Interviewer: The target is endoribonuclease YbeY from Nitrospirota: MKVYIENRQRSIKLNQQKKINLIKKALKFLGLKEAEVSILFVNDSRMKKLNNTYRGMDMVTDVLSFPQLGTKELKYISKKVTSKPSNFQSLYLSLGDIVINLQSAKRQAVEHGLSLDEEINRLIIHGLLHLLGYDHEKNSYQKKKMELKEKELFDALTFLCRRKAGTCHFFRV

The starting minibinder is: MLSRAERRFDRAIEALIAAVRAGDAERYRRYRRRIRRALLYDDIPDAERQLERLARRGGYEPVPPDGSTGRLPSLRLRRRAR

This is the structural model for those sequences.
Amino acid sequence: MKVYIENRQRSIKLNQQKKINLIKKALKFLGLKEAEVSILFVNDSRMKKLNNTYRGMDMVTDVLSFPQLGTKELKYISKKVTSKPSNFQSLYLSLGDIVINLQSAKRQAVEHGLSLDEEINRLIIHGLLHLLGYDHEKNSYQKKKMELKEKELFDALTFLCRRKAGTCHFFRV
Amino acid sequence: MLSRAERRFDRAIEALIAAVRAGDAERYRRYRRRIRRALLYDDIPDAERQLERLARRGGYEPVPPDGSTGRLPSLRLRRRAR
């Protein structure tokens, strides 16, 4: 598994290795050992530009996800097919890109009563599930499905945190 | 005049095409990643049109992404008929 991080903002301090470790644990829990994912940390200005360019919305947001997986890869991941896609352009599971606005994360952390680290982790997990085809805005069934998977992933990350630190506090999203 | 970022973008697309032609999966993934980061980080005017133009010149055409509106190009290429 490969996790790529690009940090293109300087106003907010970030422990990049801690985020790499979080994502690798999440991917391992999901059984995605041969996957790669890209995380891009940006500011309000860059996020507004991306949101306008790719969503038609000239406003800031906290997270954008740019999936790379097509229908065949999503079926393979969900275990609806047993064989991997055979085309080499589809052979490796490149999940896509998650773009996180750290300025929005800082404001939202205050509003939510969370640490900045916890809020960033929440956004990463949410964006990762979007790359995997979860969609909480389509209907109530899909919303419930995504919420259940978020809880499952959060619980798993809390468990792994406890094992590594011995007396680690519960990891919250 | 092409910017430095635009020249890097064009060279990355040409390298992607060469990787597809050679069946080189690792180089394909490497240049696909560089192109996606350029789409997200650099100001590349008419990037999808440029991708299509360079791919067609190389004997390929982009495969449209299957999925949600607002996705980046899949950067999958198929050989053009003849």

Designer: Every structure and binding outcome here is a computed prediction, not a measurement.

Interviewer: True or false: V20A/L39A/L72I/L77F would cost the binder some binding.

Designer: True, a large loss is predicted. The binder shifts, and positions 20 and 77 both let go of target Q89. Position 39 loses its backbone hydrogen bond to target Y54, and loop residue I72 keeps only F66 of the Y54/F66 pair. New contacts elsewhere apparently don't compensate.

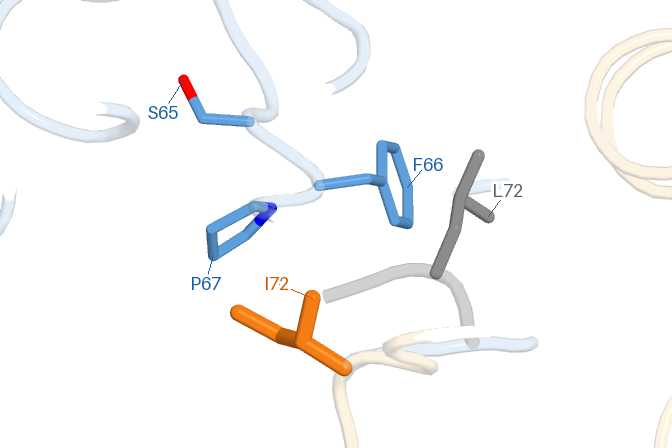
L72I near target S65, F66 and P67, with the old binder overlaid on the new pose (old side chain gray, new orange, target blue). These views use one predicted model apiece and draw its polar contacts as dashes; the text counts only contacts that most of the models share.

Interviewer: If we introduce R32E/R36N/L39R/L40F, should we expect improvement?

Designer: No, expect a steep decline, with no reliable binding pose. In the parent's second helix, R32 hydrogen-bonds to target Q89 and S94, R36 forms a salt bridge with target D97, and L40 nestles against target L40, L50, F66, D97 and V99. Removing both positive charges while enlarging the leucine plausibly disrupts that whole face.

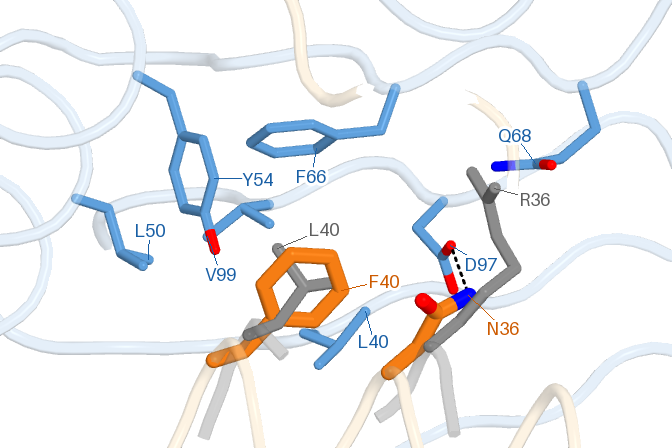
L40F and R36N near target L50, F66, Q68 and D97.

Interviewer: Is A19E/R32K/R36M/L40S expected to increase affinity?

Designer: No, a large decrease is expected, and the model cannot place the binder confidently. Methionine cannot form the salt bridge to target D97, and serine offers little to the hydrophobic patch around target F66. Either could contribute.

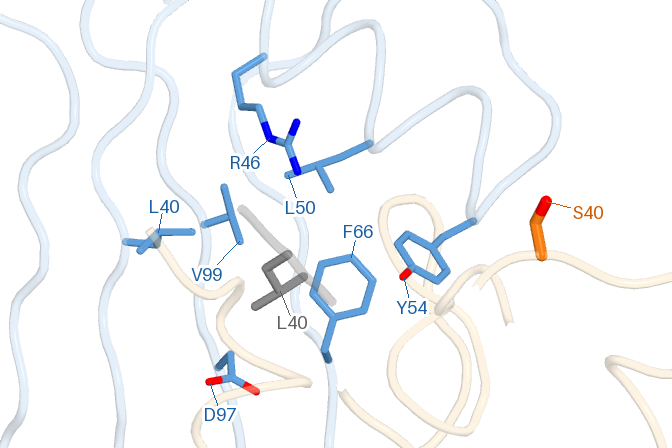
L40S overlaid on the parent's pose, near target L50, F66 and V99.

Interviewer: A25M/D66Y: keep or toss?

Designer: Toss; predicted binding worsens. Binder A25, in the second helix, rests on target F88, while loop residue D66 touches target G70 and hydrogen-bonds to the T71 backbone. Neither bulkier replacement holds a steady contact.

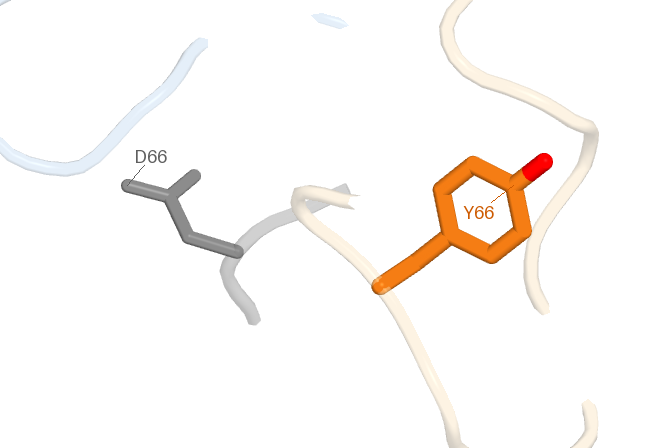
D66Y with the old binder overlaid on the new pose, and no target residue near enough to draw.

Interviewer: Does the D24R/D66Y variant lose affinity?

Designer: Yes, it is predicted to lose a great deal, and no dependable pose emerges. Binder D24 only grazes target F88, so its contacts don't explain why this fares worse than the previous D66Y variant.

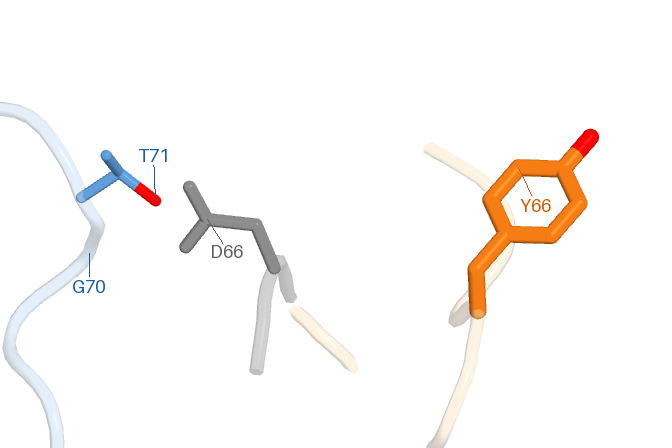
D66Y overlaid on the parent's pose, near target G70 and T71.

Interviewer: Rank D24F/R29F against the parent: which binds more strongly?

Designer: The parent, by a wide predicted margin; the variant's placement is uncertain. Neither original residue grips the target, so lost contacts offer no explanation. Swapping two charges for aromatic rings might disturb the binder itself.

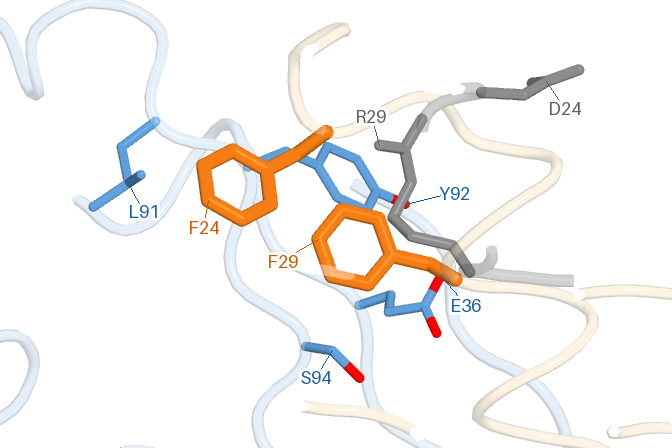
R29F and D24F, with target E36, L91, Y92 and S94.

Interviewer: True or false: D66R/L72I would weaken binding.

Designer: True, the model predicts weaker binding. Binder I72 still packs against target Y54 and F66. R66 gains a salt bridge to target E73 but loses the hydrogen bond to T71, perhaps a poor trade.

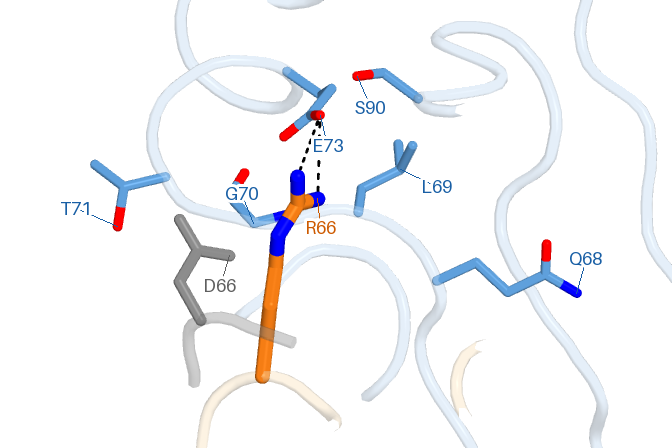
D66R near target G70, T71 and E73.

Interviewer: Should we expect A25L/R33Y/R36S/L40A to improve the binder?

Designer: No, expect a sharp decline and no trustworthy pose. Binder R33 lies against target Y4 in the parent, but the likelier trouble is further along the helix. Serine cannot replace arginine's charge beside target D97, and alanine covers far less hydrophobic surface than leucine.

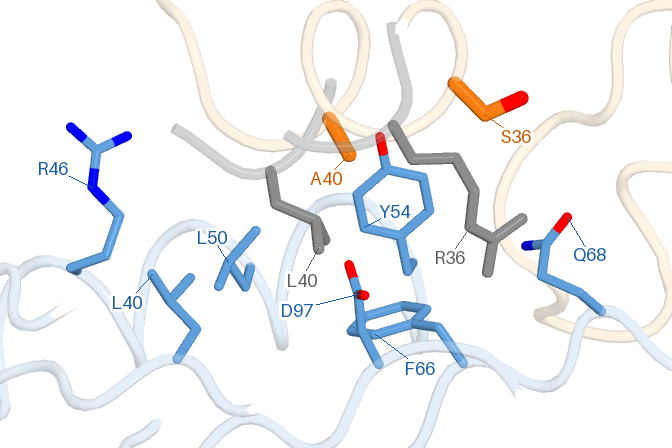
L40A and R36S near target L50, F66, Q68 and D97.

Interviewer: Is Y41Q/D42H expected to raise affinity?

Designer: Yes, an increase is expected. At the end of the second helix, Q41 keeps tyrosine's packing on target R8 and L40 but gives up V42. The backbone hydrogen bond to target R46 passes from position 41 to H42, where aspartate hardly made contact. Binder R33 also gains a salt bridge to target E36. The gain may reflect this resettling, though neither mutation can take sole credit. Both carry forward in the new parent.

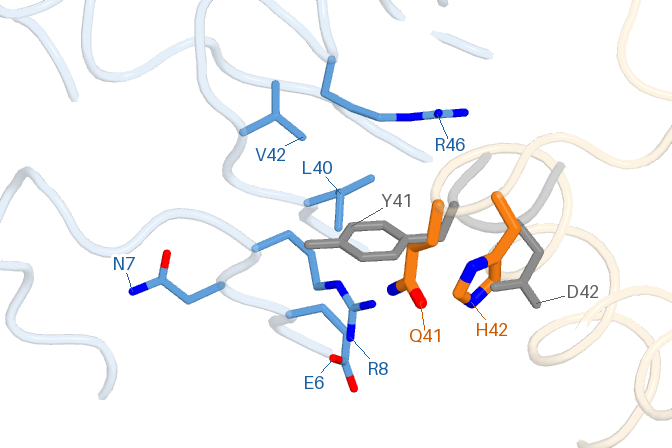
Y41Q and D42H near target R8, L40, V42 and R46.

Interviewer: Keep or toss R32I/R36K/L40Y/R76I?

Designer: Toss; modelled binding is far worse, and the binder shifts. Its K36 keeps the salt bridge to target D97, and Y40 adds a hydrogen bond there. But I32 loses arginine's hydrogen bonds to target Q89 and S94, K36 loses the one to the F66 backbone, and I76 trades a salt bridge with target E73 for packing. Keeping the charge at 36 seems insufficient.

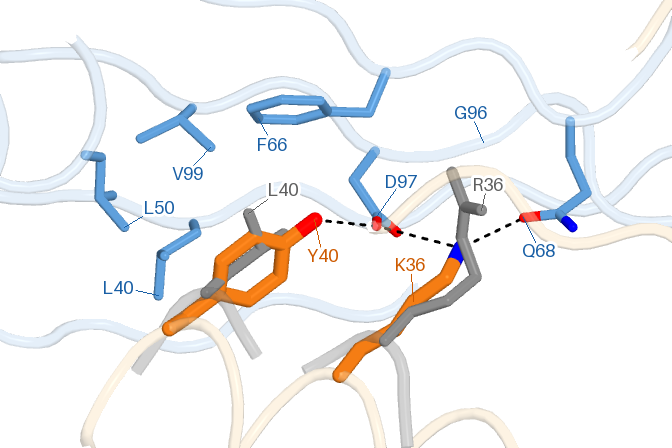
L40Y and R36K near target F66, Q68, D97 and V99.

Interviewer: Does A25M/L40K lose affinity?

Designer: Yes, heavily in the prediction, with no convincing pose. Lysine would put a charge against target F66 and V99, which is probably costly even with D97 nearby. Binder A25's contact with target F88 is altered too.

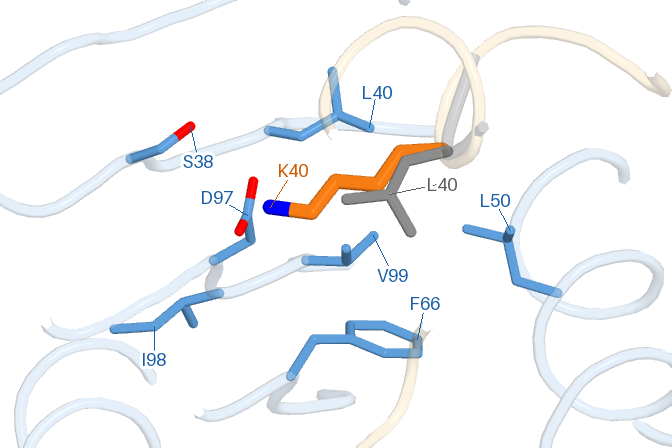
L40K overlaid on the parent's pose, near target F66, D97 and V99.

Interviewer: How does V20A/A25P/L39A/P45R rank against the parent?

Designer: The parent is predicted to bind much more strongly. Binder positions 20 and 25 both lose target F88, while 39 and 45 have little contact before or after. Proline may also distort the second helix.

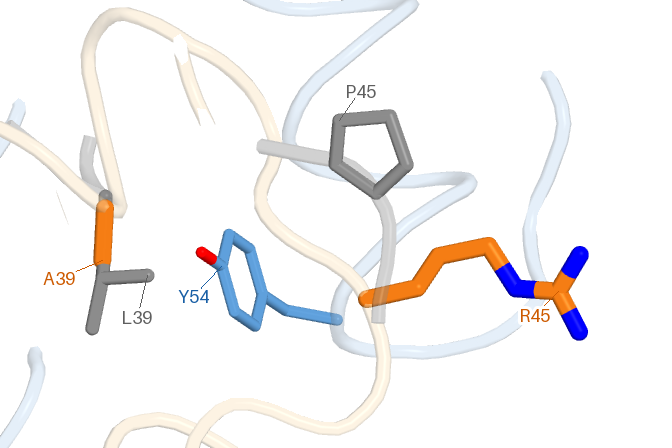
L39A and P45R, with target Y54.

Interviewer: True or false: A19R/L39F/L40K/G70A would cost binding.

Designer: True, the computed loss is large and the pose unresolved. Binder A19, L39 and G70 only brush the target, so suspicion falls again on lysine replacing the well-packed leucine.

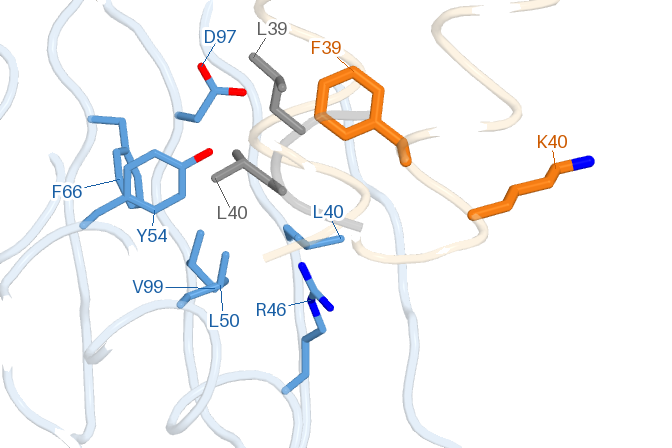
L40K and L39F overlaid on the parent's pose, near target L50, Y54 and F66.

Interviewer: If we introduce D66E/L75I, should the binder improve?

Designer: No, expect a decline. Binder E66 preserves the hydrogen bonds to target T71, but I75 loses leucine's faint touch on target Q89, and binder Y28 and R32 lose Q89 as well. Even conservative loop changes may unsettle contacts elsewhere.

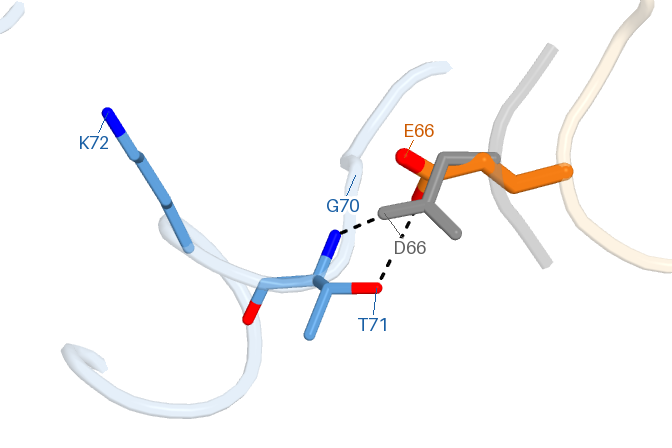
D66E near target G70, T71 and K72.

Interviewer: Is D10R/I17V/R37L/G70N expected to increase affinity?

Designer: Yes, the prediction improves. Binder N70 packs against target R55, which glycine scarcely reached, and its neighbor R71 gains hydrogen bonds to the target backbone at P67 and L69. L37 still packs on target E6, without the salt bridge. Positions 10 and 17, in the first helix, make no steady contact. Better loop anchoring may outweigh the loss of binder A25 and Y28's contacts around target F88, but no mutation is isolated. All four join the parent.

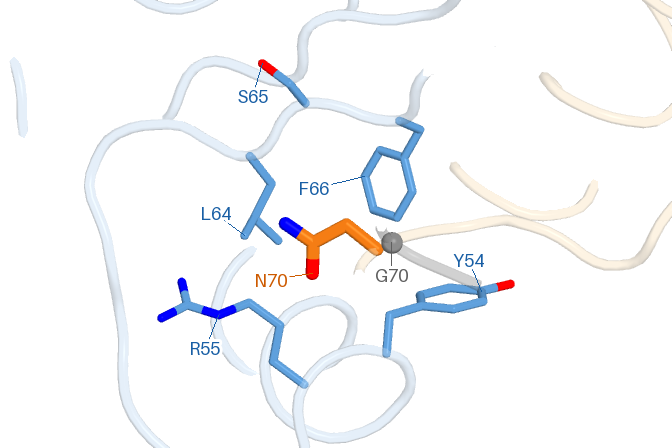
G70N near target Y54, R55 and F66.

Interviewer: L40Q/Q41R: keep or toss?

Designer: Toss; predicted binding falls sharply, leaving no credible pose. Glutamine brings a polar amide to target L50, F66 and V99, while arginine puts a positive charge near target R8. Both look unfavorable.

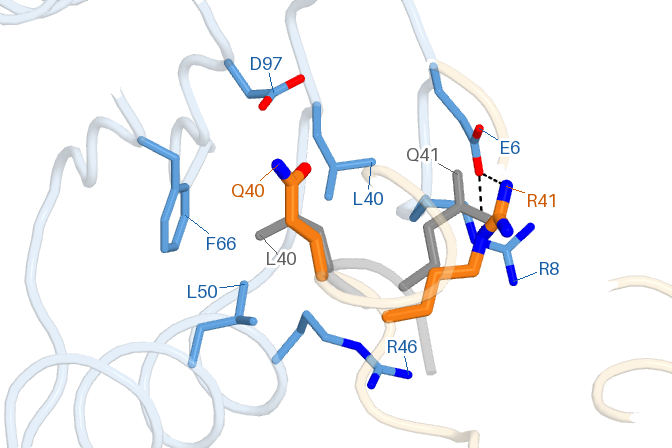
L40Q and Q41R near target R8, L50, F66 and D97.

Interviewer: Which design comes out best overall?

Designer: The one carrying D10R/I17V/R37L/Y41Q/D42H/G70N, which has a confidently modelled interface and better predicted binding than the start: MLSRAERRFRRAIEALVAAVRAGDAERYRRYRRRIRLALLQHDIPDAERQLERLARRGGYEPVPPDGSTNRLPSLRLRRRAR

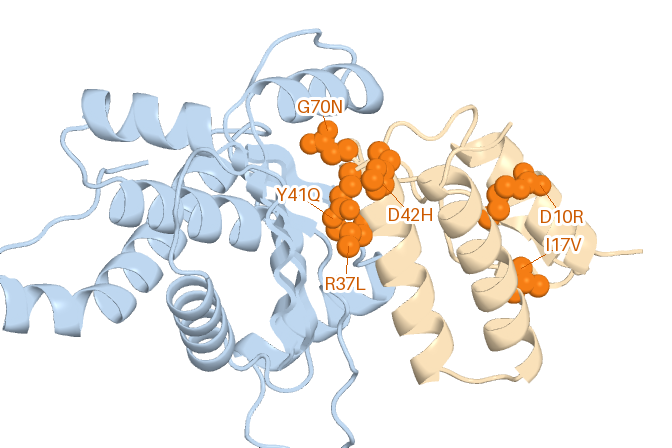
The final complex, with the target pale blue, the binder pale orange and side chains that differ from the start as orange spheres.

Interviewer: What does this target want from a binder?

Designer: The predictions favor a helix with leucine at 40 against target L50, F66 and V99, arginine at 36 pairing with target D97, and arginine at 32 hydrogen-bonding to target S94. Every variant changing these fares far worse, although always with other mutations alongside.

Around that core, they favor leucine at 37 on target E6, glutamine at 41 beside target R8, and the H42 backbone and acidic D43 engaging target R46. In the binder's long loop, N70 meets target R55, R71 hydrogen-bonds to the target backbone, and L72 covers target Y54 and F66.

They argue against small, polar, charged or aromatic replacements at binder position 40 and, more tentatively, against replacing binder A25 or D66.